Mutating a helical minibinder against TsaE

Target sequence: MSTDKTLQLSSASFEETEKLGEAIGRQLKGGEVIELTSDLGGGKTTFVRGLARGMGSSDKVASPTFTVSKQYTAGDLRLVHYDFYRLHDPGLLQYELAEFIDDSKIITVVEWADIVHDVLPANRFTLSIKSTGDTSRQITAHVPTSLAYLLSEVS

Starting binder sequence: SREKRRAALSLWHTALDSFADVADDEEAAEFTDRVNIAYQENHNNLDKFVSEVLGIFEEFVAKHPDNPKAQEYRKKAREAYDRFKAQ

The predicted pose of the binder on its target:
Amino acid sequence: MSTDKTLQLSSASFEETEKLGEAIGRQLKGGEVIELTSDLGGGKTTFVRGLARGMGSSDKVASPTFTVSKQYTAGDLRLVHYDFYRLHDPGLLQYELAEFIDDSKIITVVEWADIVHDVLPANRFTLSIKSTGDTSRQITAHVPTSLAYLLSEVS
Amino acid sequence: SREKRRAALSLWHTALDSFADVADDEEAAEFTDRVNIAYQENHNNLDKFVSEVLGIFEEFVAKHPDNPKAQEYRKKAREAYDRFKAQ
Repeated sequence: MSTDKTLQLSSASFEETEKLGEAIGRQLKGGEVIELTSDLGGGKTTFVRGLARGMGSSDKVASPTFTVSKQYTAGDLRLVHYDFYRLHDPGLLQYELAEFIDDSKIITVVEWADIVHDVLPANRFTLSIKSTGDTSRQITAHVPTSLAYLLSEVS
Repeated sequence: SREKRRAALSLWHTALDSFADVADDEEAAEFTDRVNIAYQENHNNLDKFVSEVLGIFEEFVAKHPDNPKAQEYRKKAREAYDRFKAQ
């Protein structure tokens, strides 16, 4: 019996969005898959900056829209952040993504994932960010029961 | 092979990272588009894919001869290419 939880939150600022990411990042154990959706400029990179900091990374976080991916190290864990916006065919990346998803020391974050949908596990955390103002956002999290611990520090 | 594919992708990722870290937005977009076209057209022919990416990347590095990050990326790219050839 798998029931997804849906949590809706408001964020008034980029700082609040980053703090949400940080709270979730502290709970990451390795092996999690996170799907991010939003409008363009919706705060996805701000959220990922929080994730990386919550994991304990001191790496500088930047958008992977042009580079397709970025990686951040936090101790024995690695955060791999994909953005497929600029690609229409995943090609060889689908095999790389599948290997990373199966790696218990990697957290995989994907944006614009339609072209790799078949690679993504059903057991994934989905987070949607919608702009409601210049720096304000409505954030919706869909989380399987098995991943509910990711929200344990989120109020 | 898996190892050959991994090495080819490592080279491609290294090139993309170098463009983003070393170049301004306009140059980064140009070179990114060029290697992504090579990827989209040749991912079923790894030797051609790698050859095109390496050529585009060496052109890029030559435009940034005094940039220490570009030289770090060139070292990483050489390592990935060596792994590719060893397969």

The target was TsaE, a tRNA threonylcarbamoyladenosine biosynthesis protein from candidate phyla bacteria, and the binder was an 87-residue minibinder. The site comprised a loop and strand from Phe66 to Lys70, a loop from Arg86 to Gly91, and a helix bearing Leu92, Leu93, Tyr95, Glu96 and Glu99. The binder's first helix lay against the target helix and the Thr67 to Ser69 stretch, its second faced Phe66 and the Arg86 loop, and its third reached Leu92.

All structures and outcomes here came from computational prediction, and none was measured. Each variant was built on, and compared with, the best design up to that point, called the template.

With Q40F, the binder was predicted to hold the target less firmly. Gln40, on the binder's second helix, had rested against target His88 and hydrogen bonded to both that residue and the backbone of Asp89. The phenylalanine variant could not be placed reliably on the target, so its contacts were unknown. A bulky ring cannot make those hydrogen bonds, which plausibly made it a poor partner for this polar loop.

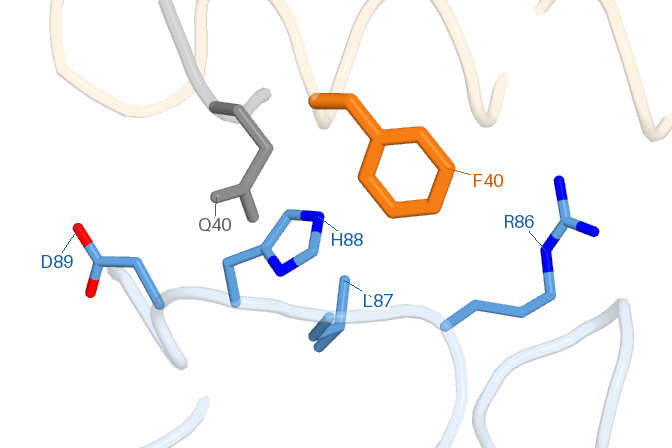
Binder mutation Q40F near target Arg86, Leu87, His88 and Asp89, with the old side chain in gray, the new one in orange and target residues in blue. The close-ups each come from a single predicted structure, whose polar contacts are dashed; the text follows the consensus of the predictions, so the two can differ.

Judged against the template, the W12Y variant had a firmer predicted hold. Trp12, on the first helix, had touched target Val68 and Leu93. Tyrosine kept only Leu93, but the binder's Leu9 now reached that leucine too. The smaller ring may have let the helix settle more closely around Leu93, outweighing the lost Val68 contact. This variant became the template.

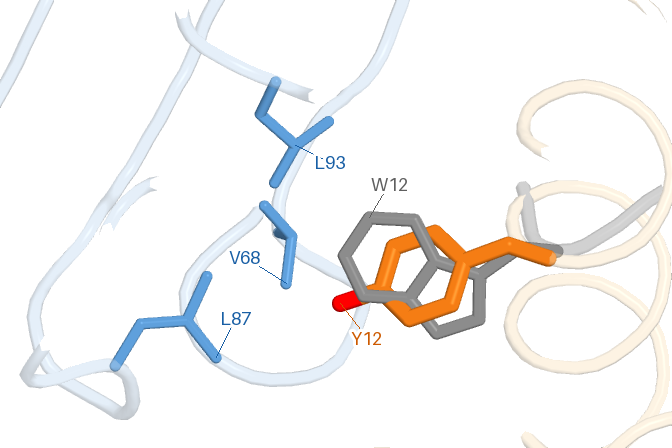
Binder mutation W12Y with target Val68, Leu87 and Leu93.

For Q87N, the model expected binding to stay about the same. This was the binder's last residue, and neither amide made a lasting contact with the target. Shortening it had little to act on, and the template kept glutamine.

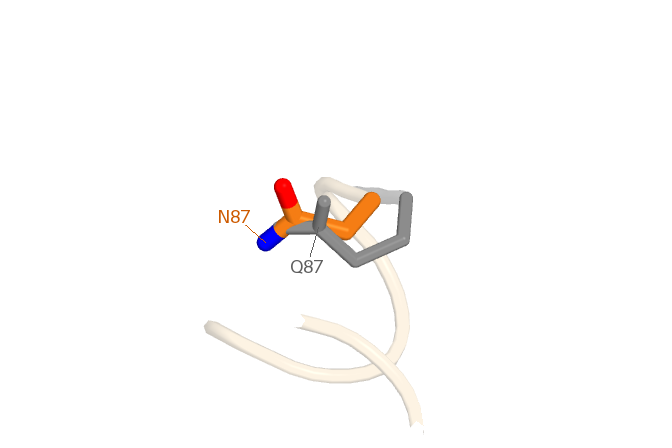
Binder mutation Q87N, with no target residue near enough to draw.

The R5L mutation compromised predicted affinity. Arg5, on the first helix, had lain against target Leu92 and Tyr95 while forming a salt bridge with Glu99. Leucine preserved the nonpolar contacts but lost the bridge. Arginine's long stem can already do much of a hydrophobic residue's work, so the swap probably gave up a useful charge for little in return. Arg5 stayed.

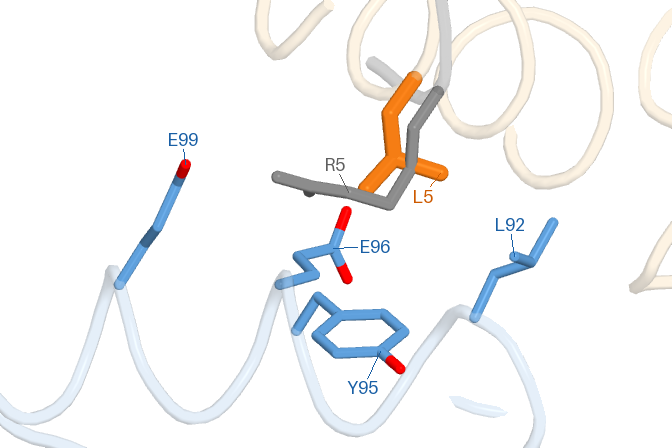
Binder mutation R5L with target Leu92, Tyr95, Glu96 and Glu99.

In the S51A variant, the modelled interaction was essentially preserved. Position 51 sat on the binder's third helix and did not engage the target as either residue. Alanine generally suits a helix better than serine, but no benefit showed at the interface, and the mutation was not kept.

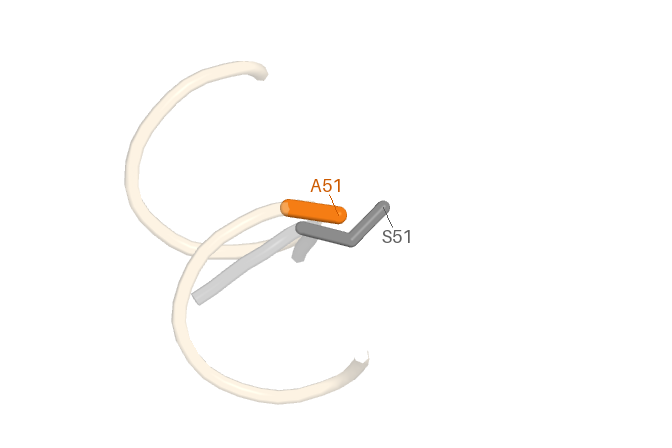
Binder mutation S51A, with no target residue within drawing range.

Carrying A29G + Q40N, the binder was impaired in predicted binding. Both sites were on the second helix. Position 29 only grazed target Phe66, before and after. Asn40 merely brushed Arg86 through Asp89, without glutamine's hydrogen bonds, and the binder's Tyr39 lost its nonpolar contact with target Pro90. The shorter amide may have fallen short of the loop, but glycine can also destabilize a helix, so neither mutation could be blamed alone. Both were dropped.

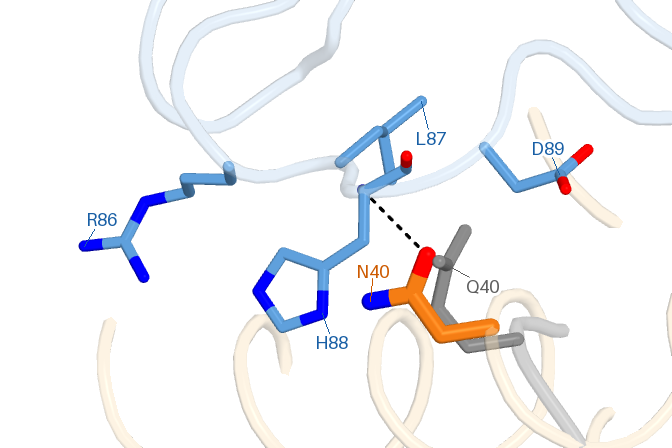
The Q40N mutation of this pair, with target Arg86, Leu87, His88 and Asp89.

With H43K, the binder was expected to hold the target about as firmly as before. His43, in the loop after the second helix, had leaned on target Gly91, whereas lysine formed a salt bridge with Asp89. An exposed charge pair often gains little, because both partners must shed water, and here it may only have offset the lost contact. Histidine was retained.

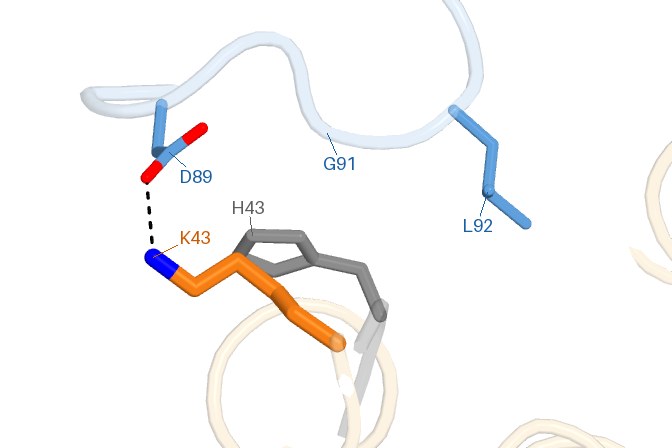
Binder mutation H43K with target Asp89, Gly91 and Leu92.

Set against the template, the D33T variant's computed hold was neither firmer nor looser. Asp33, on the second helix, had formed a salt bridge with target Arg86, which threonine scarcely reached. That bridge therefore seemed to contribute little, unlike the one lost with R5L. The template was unchanged.

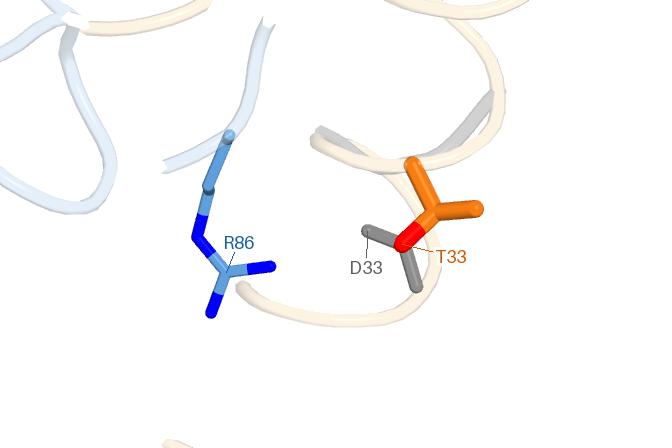
Binder mutation D33T beside target Arg86.

For Y39F + K69E, the model expected binding to rise. Tyr39, on the second helix, had contacted target Leu87 and Pro90 through Leu93, hydrogen bonding to the backbone of Pro90, Leu92 and Leu93. Phenylalanine gave up those bonds and the Leu92 contact but kept the rest. A buried hydroxyl has to repay the cost of leaving water, and this one perhaps did not. Binder position 69, on the fourth helix, stayed clear of the target as either residue, though reversing its charge could have acted indirectly. The credit could not be divided, and both mutations entered the template.

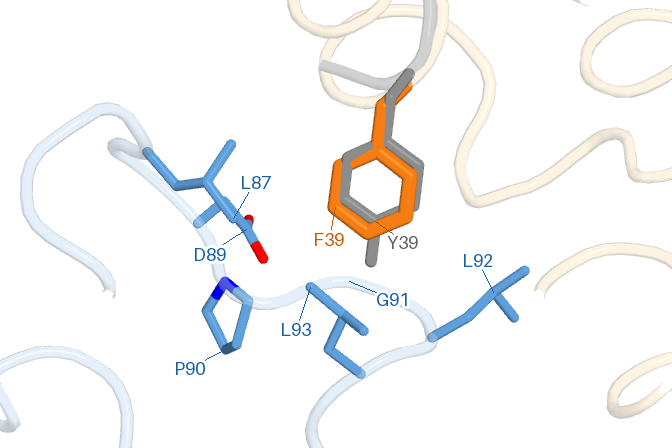
The Y39F mutation of this pair, with target Leu87 and Asp89 through Leu93.

The N36V mutation severely compromised predicted affinity. Asn36, on the second helix, had sat against target Leu87, while valine met Arg86 instead. The binder gained contacts from Thr32 to Thr67, Phe39 to Leu92 and Gln40 to the Arg86 backbone. However, its Leu9 and Tyr12 both lost target Leu93, and its Leu16 lost Thr67. The branched side chain seemed to have shifted how the binder sat, at the first helix's expense. Asn36 was kept.

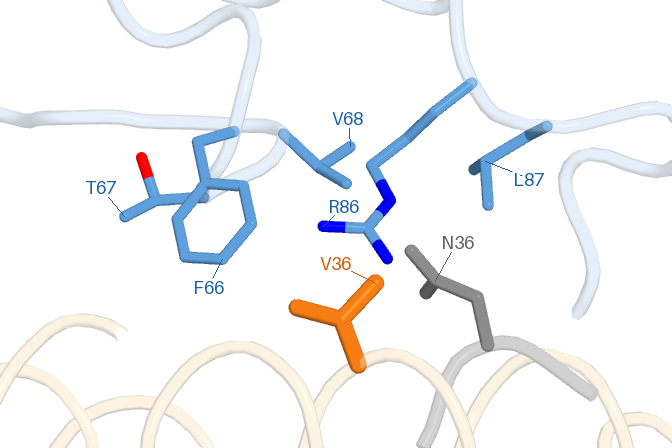
Binder mutation N36V with target Phe66, Thr67, Val68, Arg86 and Leu87.

In the D17E variant, the predicted interaction was largely preserved. Asp17, on the first helix, had only skimmed target Thr67, Ser69 and Lys70, and glutamate skimmed just Thr67. The longer acid found no salt bridge with Lys70, consistent with a position on the fringe of the site. It was not carried forward.

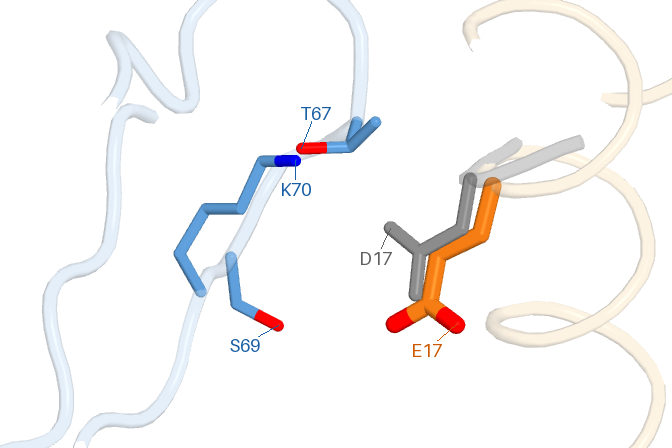
Binder mutation D17E with target Thr67, Ser69 and Lys70.

Carrying N36F, the binder was heavily impaired in modelled binding. The ring kept asparagine's contact with target Leu87 and added Val68 and Arg86, while the binder's Leu16 lost Val68. Touching more of the target evidently did not mean fitting it better. Together with the valine result, this suggested a confined spot that suited a compact, polar side chain, with both hydrophobic replacements disturbing contacts on the first helix. The template again kept asparagine.

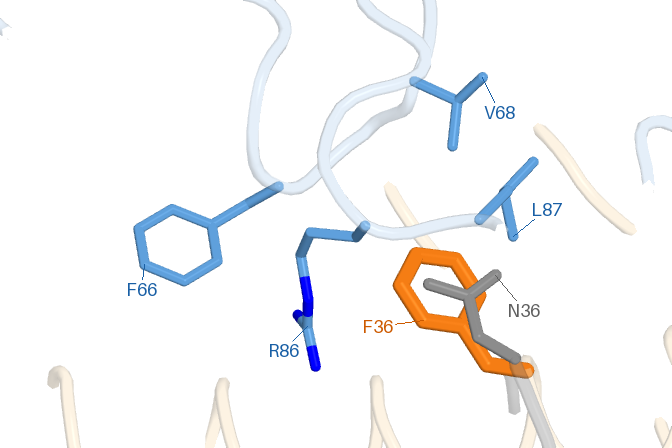
Binder mutation N36F with target Phe66, Val68, Arg86 and Leu87.

With L9I, the binder was predicted to hold the target less firmly. Leu9, on the first helix, had nestled against target Leu92, Leu93 and Glu96. Isoleucine lost Leu93, and a new contact between the binder's Phe39 and target Leu92 did not compensate. The two side chains are equal in size and similarly hydrophobic, so the likely cause was shape, since isoleucine branches closer to the backbone. Leu9 remained.

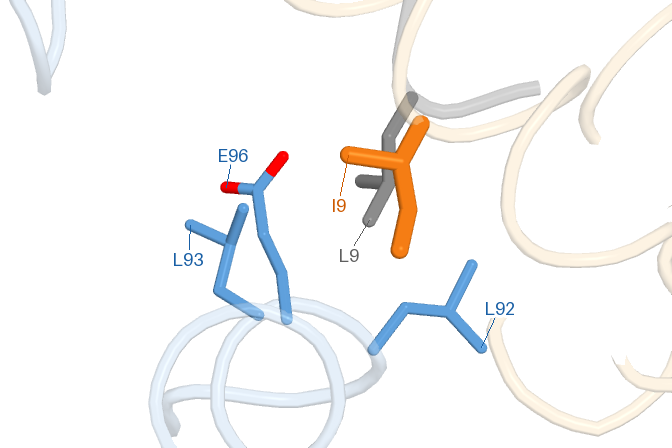
Binder mutation L9I with target Leu92, Leu93 and Glu96.

Compared with the template, the R2W variant had a looser predicted hold. Arg2, near the start of the first helix, had lain against target Glu99. Tryptophan contacted Tyr95 instead, and the binder's Arg5 also lost its salt bridge with Glu99. As with R5L, trading positive charge near that glutamate for hydrophobic surface appeared to be a net loss, and the mutation was discarded.

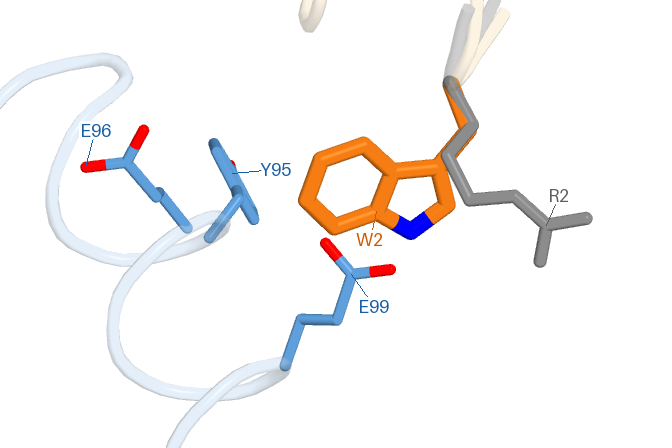
Binder mutation R2W with target Tyr95, Glu96 and Glu99.

For L9Y, the model expected binding to fall sharply. No dependable bound arrangement emerged, so nothing could be said about what replaced leucine's contacts with target Leu92, Leu93 and Glu96. Tyrosine was probably too large for a space where even isoleucine had fitted less well. The template kept leucine.

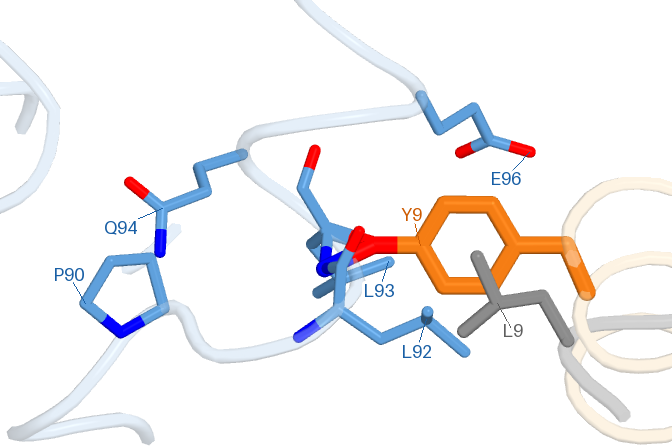
Binder mutation L9Y with target Pro90, Leu92, Leu93, Gln94 and Glu96.

The Y12W + F39Y mutations together compromised predicted affinity. They restored the starting residues at both positions while leaving the binder's Glu69 in place. Trp12 regained target Val68, Tyr39 regained Leu92 and its backbone hydrogen bonds, and the binder's His43 touched Gly91 and Leu92. Meanwhile, binder Leu9 lost Leu93 and Leu16 lost Val68. The larger residues may have crowded out their neighbours, in line with the earlier W12Y result, although this pair did not isolate position 39. Neither reversion was kept.

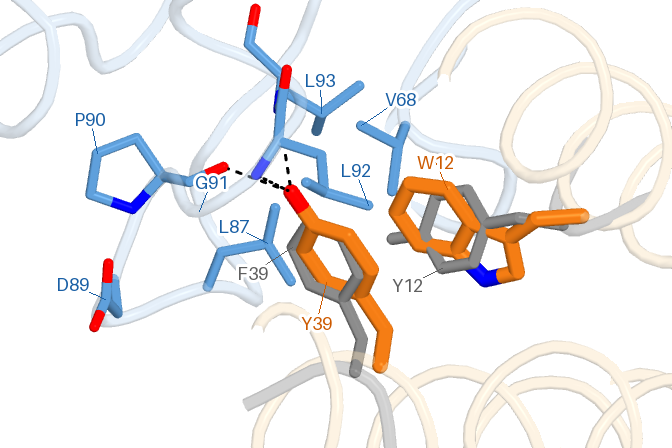
Binder mutations Y12W + F39Y with target Val68, Leu87 and Asp89 through Leu93.

In the F39L variant, the predicted interaction was strengthened. Phenylalanine had touched target Leu87, Pro90, Gly91 and Leu93, whereas leucine kept only the two leucines. Nearby, the binder's Gln40 gained a hydrogen bond to the His88 backbone and its His43 came against Gly91. Removing the ring may have allowed the target loop to sit closer while preserving the useful hydrophobic contacts. This variant became the template.

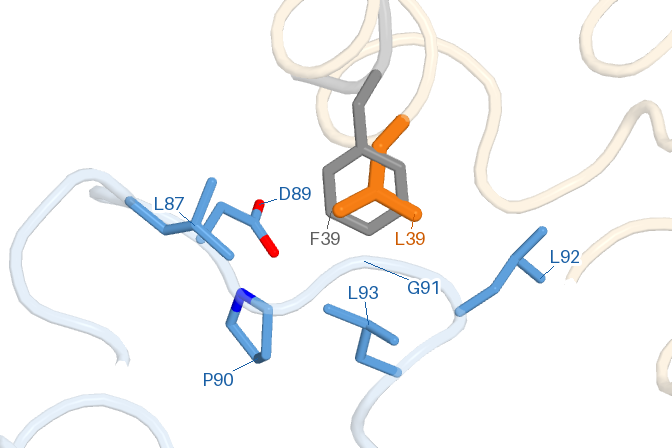
Binder mutation F39L with target Leu87 and Asp89 through Leu93.

Carrying Q40E, the binder was about unchanged in expected binding. Like glutamine, glutamate hydrogen bonded to the backbone of target His88 and Asp89 and rested against Asp89. Considered alongside the phenylalanine and asparagine variants, this suggested that reach and hydrogen bonding mattered more here than charge. Glutamine was retained.

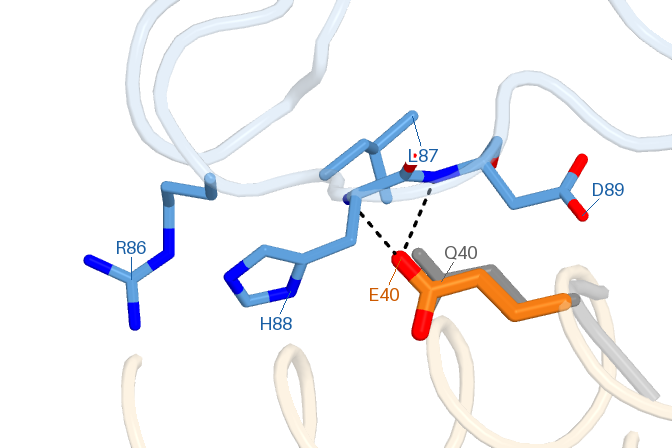
Binder mutation Q40E with target Arg86, Leu87, His88 and Asp89.

The best design overall was the F39L variant, which differed from the start by W12Y + Y39L + K69E. Its predicted binding was far better than the starting binder's, and its interface was modelled with confidence.

Final binder sequence: SREKRRAALSLYHTALDSFADVADDEEAAEFTDRVNIALQENHNNLDKFVSEVLGIFEEFVAKHPDNPEAQEYRKKAREAYDRFKAQ

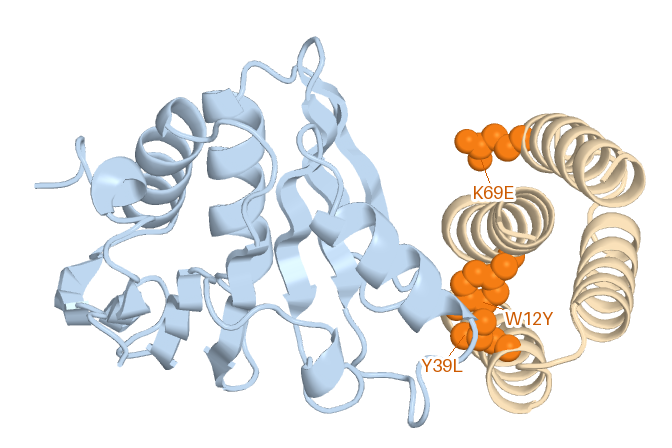
The whole final complex, with the target in pale blue, the binder in pale orange and side chains that differ from the start as orange spheres.

For this target, the predictions favored close-fitting, moderately sized side chains around its Leu87, Leu92 and Leu93. On the binder, that meant leucine at 9, tyrosine over tryptophan at 12, and leucine over an aromatic ring at 39. They also favored asparagine at 36, a polar residue as long as glutamine or glutamate at 40 to reach the target's loop backbone, and arginines at 2 and 5 facing target Glu99. Binder Arg6, His13, Leu16, Leu46 and Phe49 contacted the target too, but were never varied. The substitutions tried at binder positions 17, 33, 43, 51 and 87 made little difference.

The changes the predictions most disfavored were valine or phenylalanine at 36 and tyrosine at 9. Isoleucine at 9, phenylalanine at 40 and hydrophobic replacements for Arg2 or Arg5 were also best avoided. Throughout, a side chain's fit with its neighbours seemed a better guide to predicted binding than how much of the target it touched.